# Designing a minibinder for an OsmC-like protein

The starting design is a 64-residue minibinder that rests its second and third helices against a mostly helical patch of an OsmC-like protein.

Target sequence: MMATQNPETKSKMSFHVETTRLDSHASASVCKSAEIRLDTDMAGNPNAFNPAELLLAALSACIIKGVERVTPILHFQLKGIQVIVDGIRQDVPPKMESIRYQIIVDTEETDDRLRLLHENIKKYGTVFNTIAPGTDLVGEIRRK

Starting binder sequence: SEPVEEATRLVREIPLTGRERRLFMEIVEQIKEHEDESDDEGEAEFARSMLRALIKILREKAAQ

Predicted starting complex, target first:
Amino acid sequence: MMATQNPETKSKMSFHVETTRLDSHASASVCKSAEIRLDTDMAGNPNAFNPAELLLAALSACIIKGVERVTPILHFQLKGIQVIVDGIRQDVPPKMESIRYQIIVDTEETDDRLRLLHENIKKYGTVFNTIAPGTDLVGEIRRK
Amino acid sequence: SEPVEEATRLVREIPLTGRERRLFMEIVEQIKEHEDESDDEGEAEFARSMLRALIKILREKAAQ
Repeated sequence: MMATQNPETKSKMSFHVETTRLDSHASASVCKSAEIRLDTDMAGNPNAFNPAELLLAALSACIIKGVERVTPILHFQLKGIQVIVDGIRQDVPPKMESIRYQIIVDTEETDDRLRLLHENIKKYGTVFNTIAPGTDLVGEIRRK
Repeated sequence: SEPVEEATRLVREIPLTGRERRLFMEIVEQIKEHEDESDDEGEAEFARSMLRALIKILREKAAQ
């Protein structure tokens, strides 16, 4: 008898990361075939991203992935993209008080298509939507 | 879909230049094609979300 049970037709996306302390100055996270080094030094480590900086990098990557998802659908000419993100920390409670981003796109597409791209990034980004309730998250998209 | 119909109505009815109207209609058609060709409901819902973002932009232009 042929196996008649279908695999699940839908499952939620899930993610897995393992992080190991290397010493008092750094830790390493592994995921799939990738590795990144983290500043887990209480005095700071200039050679790695600390947790706040990694959060900003995750937001930046989320924005770029949103751009990569939308641009093929719209046949949007994307010559280049840079995302600049700045964060301000507060002490009580400890968290990011605000995060400001700038999306800089090298393109000849119209301003209305840039606005559409930005609106989609804000609405559909997993990381964007996860962090937005916890901080003052604002930003802009502009032409290079 | 309902968002396609609304976006189309707005492009036809709000005051736009002829060039703007053509460009916005192109966007509607591109997104509609993606919605129609998607076998995955997640992708079809993404297309509808893109249309709702467009509707927001069109309504803002109409209010100015």

Binder residues I31, H34, F46 and M50 cover a hydrophobic surface formed by the target's V70, I73 and L74. Salt bridges lie around it, including those from binder E43, K56, E60 and K61 to target R69, E119, R115 and D112, respectively.

Every structure and effect described here comes from a computed assessment of the interface, not from measurement. Each variant is made from the running best, initially the starting design, and compared with it.

## L23D/S49N

What happens when binder L23 in helix 2 becomes aspartate and S49 in helix 3 becomes asparagine?

Result: The variant is predicted to bind far better and becomes the running best. Where L23 only grazes target T110, D23 forms a salt bridge with target R113. N49 keeps serine's contact with target Y124 and adds a hydrogen bond to it. Binder E26 also gains a salt bridge to R113, and binder Q30 a hydrogen bond to target H75. This comparison cannot divide the credit between the mutations.

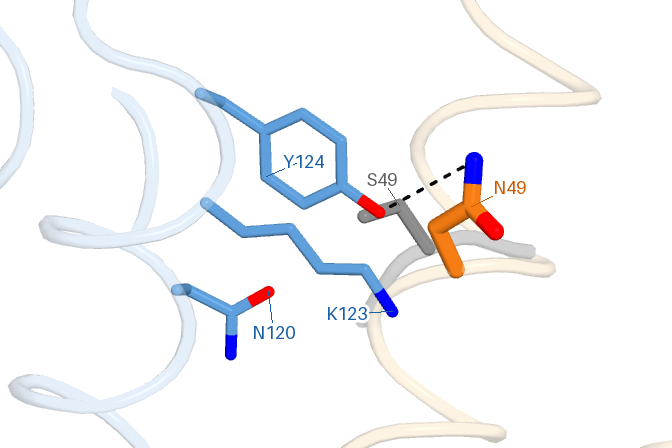
S49N near target N120, K123 and Y124, with the old side chain gray, the new one orange and target residues blue. In every panel, a dashed line is a polar contact in that particular model; the discussion ignores those that don't recur across predictions.

## A53N

How does asparagine fare in place of the binder's small A53 in helix 3?

Result: Predicted binding is about the same, and the running best stands. Alanine lightly brushes target L116, E119 and N120, while asparagine rests against E119 and N120 and hydrogen-bonds to the latter. The new bond may only repay the cost of taking a polar group out of water.

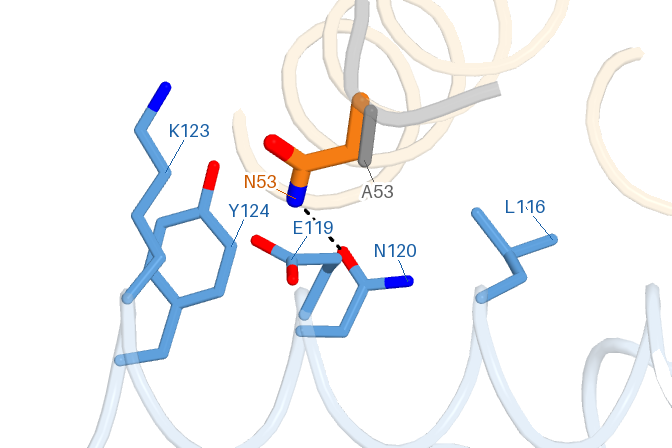
A53N beside target L116, E119, N120, K123 and Y124.

## D23T/E26Y

What follows from replacing the binder's acidic D23 and E26 in helix 2 with threonine and tyrosine?

Result: This pair is predicted to bind far worse and is dropped. Both acids form salt bridges with target R113, whereas T23 has no lasting contact and Y26 only skims target H75. Binder Q30 also loses its hydrogen bond to R113. Dismantling the polar network around that arginine is the likely cause.

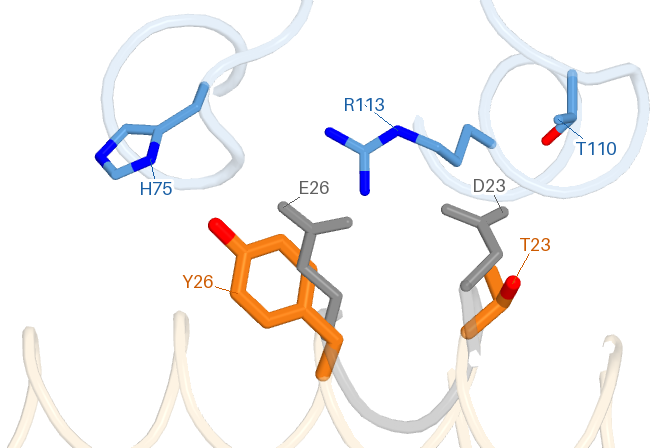
D23T/E26Y with target H75, T110 and R113.

## D39E

Does lengthening the binder's loop residue D39 to glutamate matter?

Result: The prediction is essentially unchanged, so D39 stays. Neither side chain holds a contact with the target, and the mutation preserves the negative charge.

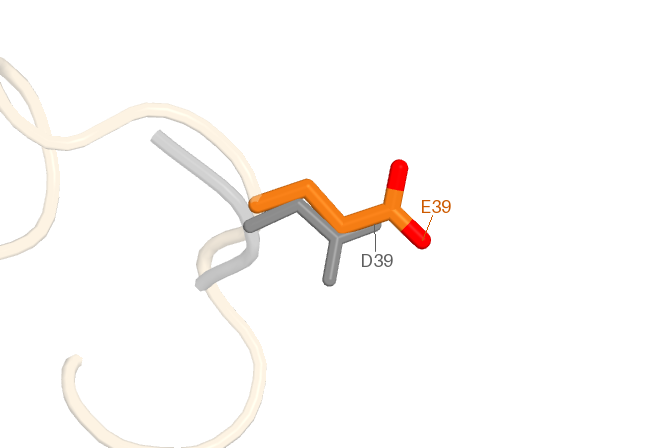
D39E, with no target residue close enough to be drawn.

## R19A

What is the effect of trimming binder R19 in helix 2 to alanine?

Result: The design is predicted to bind better, and R19A joins the running best. Neither arginine nor alanine engages the target consistently, so the contacts do not explain the gain.

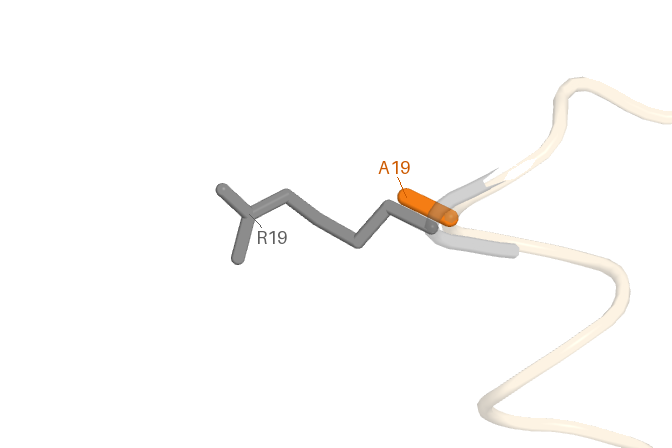
R19A, with no target residue near enough to appear.

## F24H/I57E

How does the binder respond to histidine at position 24 in helix 2 and glutamate at 57 in helix 3?

Result: It is predicted to bind far worse, and neither mutation is kept. H24 lies against target D112 as phenylalanine does. I57 spans target R115, L116 and E119, but E57 retains only R115, and the salt bridges from binder K56 to E119 and binder E60 to R115 disappear. A carboxylate probably sits poorly beside nonpolar L116 and acidic E119, although F24H may share the blame.

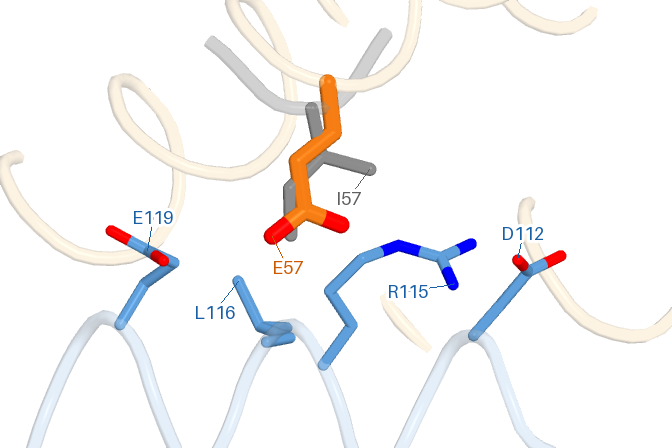
I57E among target D112, R115, L116 and E119.

## D23K/F24L

What if binder D23 reverses its charge to become lysine while neighbouring F24 becomes leucine?

Result: Predicted binding is worse, leaving the running best unchanged. D23 hydrogen-bonds to target T110 and pairs with target R113, while K23 merely leans on T110. L24 preserves the contact with target D112. Binder M50 gains contact with target V70, and binder E20 no longer sits close to the similarly charged D112, but the loss of aspartate's interactions plausibly outweighs these changes.

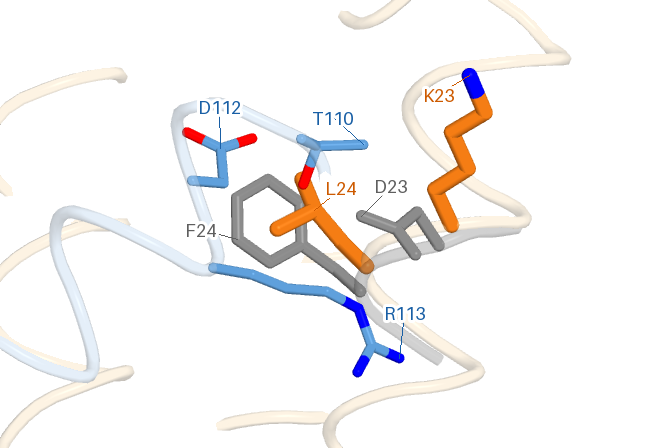
D23K/F24L next to target T110, D112 and R113.

## M50S

What does serine do in place of binder M50 in helix 3?

Result: The serine variant is predicted to bind far worse and is set aside. Methionine lies against target I73, L74 and N120, whereas serine offers only a hydrogen bond to N120. Binder Q30 gains contact with target H75 but loses its hydrogen bond to the L74 backbone. The short polar side chain seems to leave the hydrophobic patch poorly covered.

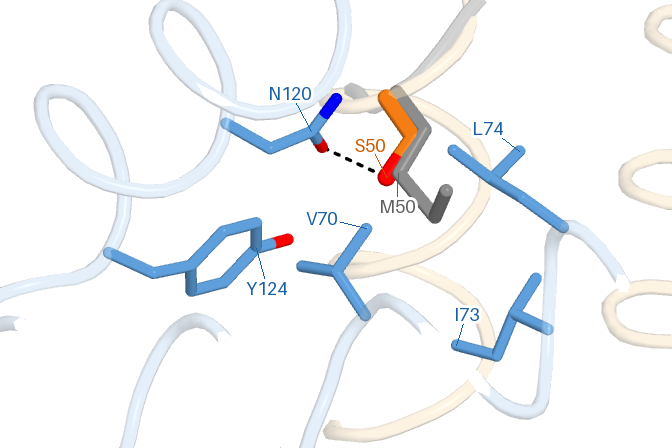
M50S facing target V70, I73, L74, N120 and Y124.

## D23S

How does serine compare with aspartate at binder position 23?

Result: Binding is predicted to be far worse, so D23 remains. Serine only grazes target T110, giving up both the hydrogen bond to it and the salt bridge with target R113. A new contact between binder K56 and target E119 does not compensate. This single mutation isolates the value of D23, which probably lies in its carboxylate. The contacts leave unclear why D23K/F24L costs less.

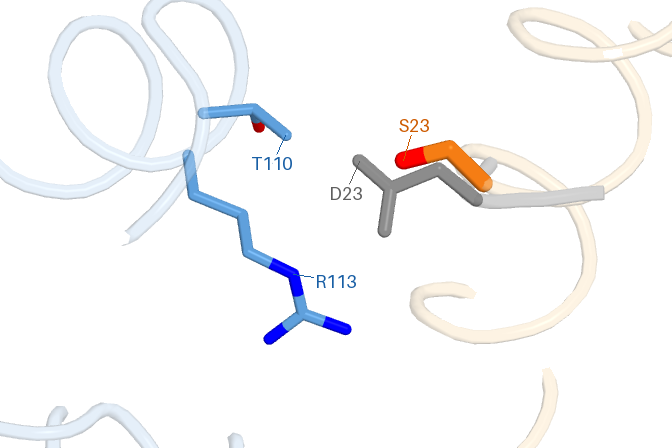
D23S beside target T110 and R113.

## I57L

What happens when binder I57 is exchanged for its isomer, leucine?

Result: The two are predicted to bind about equally well, and isoleucine is retained. Leucine loses contact with target E119 but still meets target R115 and L116. Together with F24H/I57E, this suggests that nonpolar contact with L116 matters more here than reaching E119.

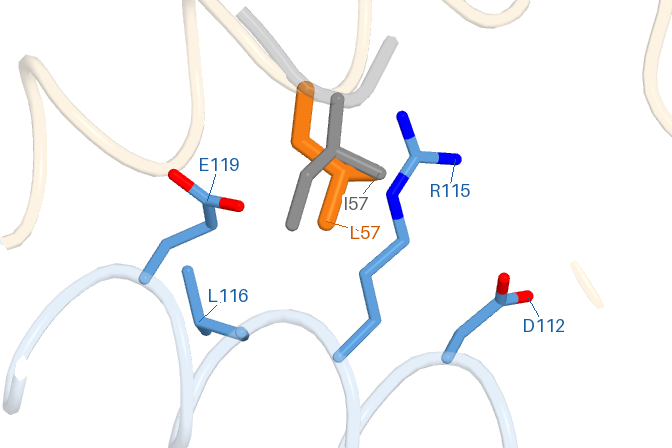
I57L with target D112, R115, L116 and E119.

## F24Y/F46W

How do larger aromatics fare, with tyrosine at binder position 24 and tryptophan at 46 in helix 3?

Result: The combination is predicted to bind far worse, and both phenylalanines stay. Y24 adds a hydrogen bond to its contact with target D112. W46 keeps target R69, V70, I73 and Y124 and also reaches N120. However, binder M50 trades I73 and N120 for V70, and binder I57 loses target E119. The bulky indole may push methionine out of place, though the effects of the two mutations cannot be separated.

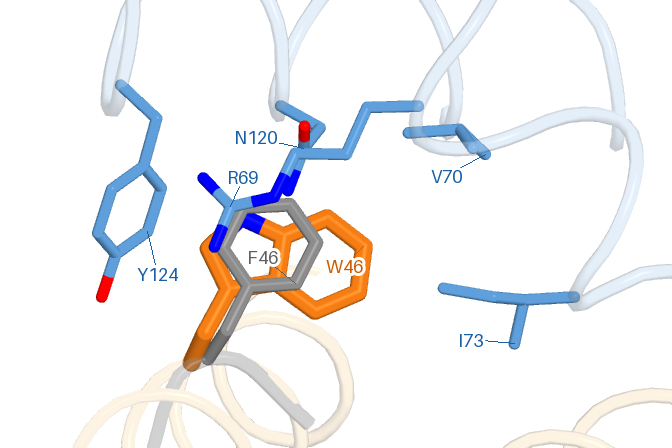
F46W against target R69, V70, I73, N120 and Y124.

## M50Q

What comes of replacing binder M50 with glutamine, a polar residue of similar length?

Result: This variant is predicted to bind far worse and is not kept. Glutamine maintains methionine's contacts with target I73 and N120 but loses L74. Since serine also does poorly, the position appears to need hydrophobic character as well as reach.

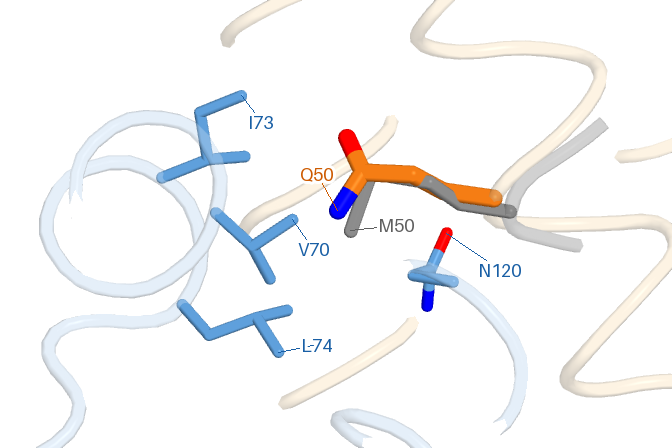
M50Q near target V70, I73, L74 and N120.

## A53Y

What does a tyrosine ring do at binder position 53?

Result: The design is predicted to bind worse, so tyrosine is not carried forward. In place of alanine's faint contacts, the ring presses against target E119 and K123. Meanwhile, binder K56 loses its salt bridge with E119, and binder I57 its contact with that residue. The large, rigid side chain may disturb more than it contributes.

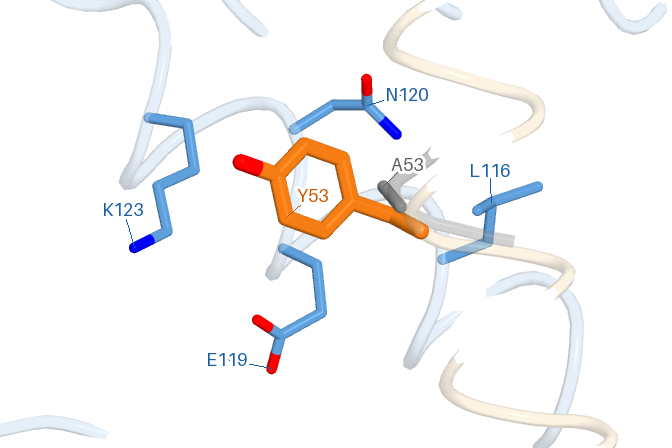
A53Y alongside target L116, E119, N120 and K123.

## K61E

How does a charge reversal at binder K61, near the end of helix 3, play out?

Result: Predicted binding is worse, and lysine stays. K61 forms a salt bridge with target D112. Glutamate pairs with target R115 instead, but also brings negative charge close to D112. The repulsion and the lost pairing probably outweigh both the new bridge and an added contact between binder M50 and target V70.

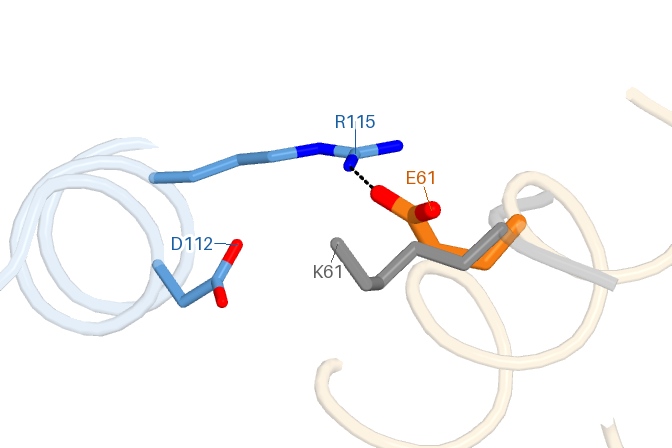
K61E with target D112 and R115.

## H34Y

What changes when binder H34 in helix 2 becomes tyrosine?

Result: There is no appreciable change in predicted binding, and the running best keeps histidine. Either ring rests on target I73, so tyrosine's extra size and hydroxyl appear to add little.

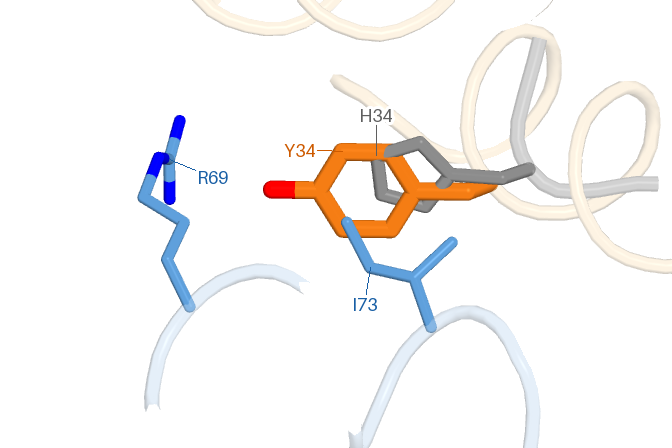
H34Y near target R69 and I73.

## I27D

What happens when binder I27, in helix 2, becomes aspartate?

Result: The variant is predicted to bind worse and is discarded. Isoleucine lies against target R113, and aspartate converts that contact into a salt bridge. Yet binder D23 and E26 both lose their bridges to R113, while binder Q30 gains contact with target H75 and loses its bond to the backbone of target L74. The added acid seems to compete for an arginine that is already well paired.

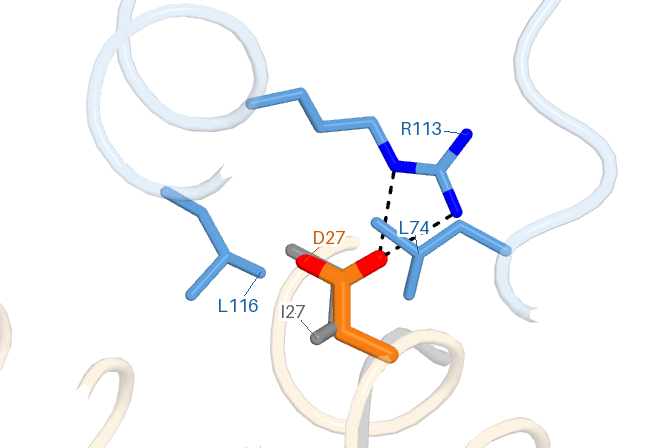
I27D among target L74, R113 and L116.

## A53L

How does leucine fare at binder position 53?

Result: With leucine the design is predicted to bind better, and it becomes the running best. L53 settles against target E119, N120 and K123, where alanine makes at most glancing contact. The binder's K56 salt bridge and I57 contact with E119 disappear, just as with tyrosine, so those losses alone cannot explain tyrosine's outcome. Leucine may simply fit best, reaching N120 as tyrosine does not and avoiding the burial of asparagine's polar amide.

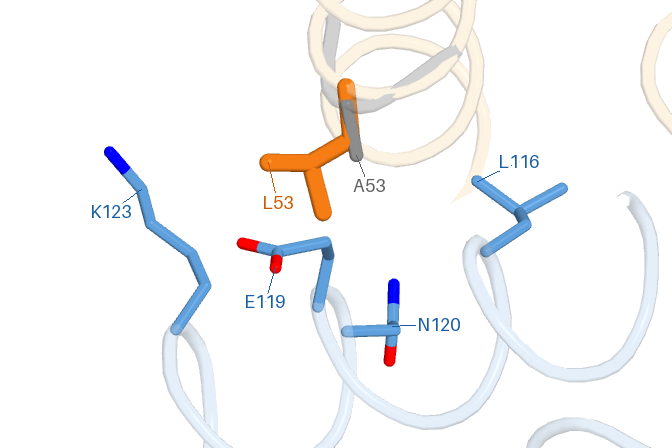
A53L against target L116, E119, N120 and K123.

## R19A/L23D/S49N/A53L

The overall best design carries these four mutations. It is predicted to bind far better than the starting design, and its interface is modelled with confidence.

Final binder sequence: SEPVEEATRLVREIPLTGAERRDFMEIVEQIKEHEDESDDEGEAEFARNMLRLLIKILREKAAQ

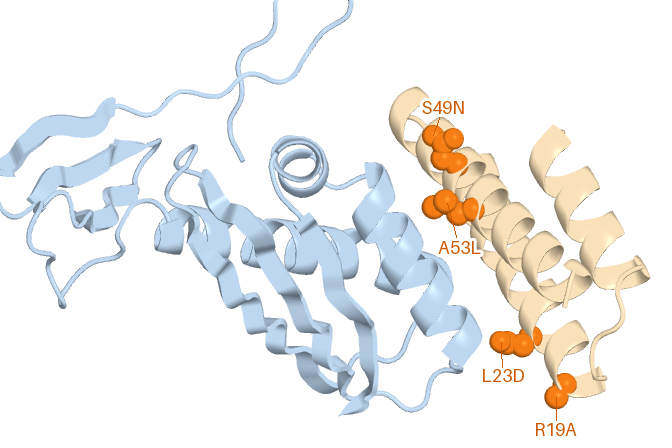
The final complex, with the target pale blue, the binder pale orange and the side chains that differ from the start as orange spheres.

## What this target wants from a binder

The predictions favor hydrophobic cover for target V70, I73 and L74, supplied by binder F46 and M50 with I31 and H34 alongside. Further along helix 3, they favor medium-sized aliphatic side chains: leucine at 53 against target E119, N120 and K123, and isoleucine or leucine at 57 against target R115 and L116.

The main polar anchor appears to be target R113, met by binder D23, E26 and Q30, with nonpolar I27 beside it. Lysine is favored over glutamate at binder position 61, opposite target D112. Binder N49 hydrogen-bonds to target Y124, though its own contribution is untested, and alanine is favored at binder position 19 for reasons the contacts do not reveal.

The predictions argue against removing the binder's D23 carboxylate, making position 50 polar, adding a competing acid at 27 or placing tyrosine at 53. Glutamate at 57 and tryptophan at 46 are also suspect, although each appears only with a mutation at 24. An extra hydrogen bond or salt bridge is not enough to improve predicted binding, especially when it displaces interactions already in place.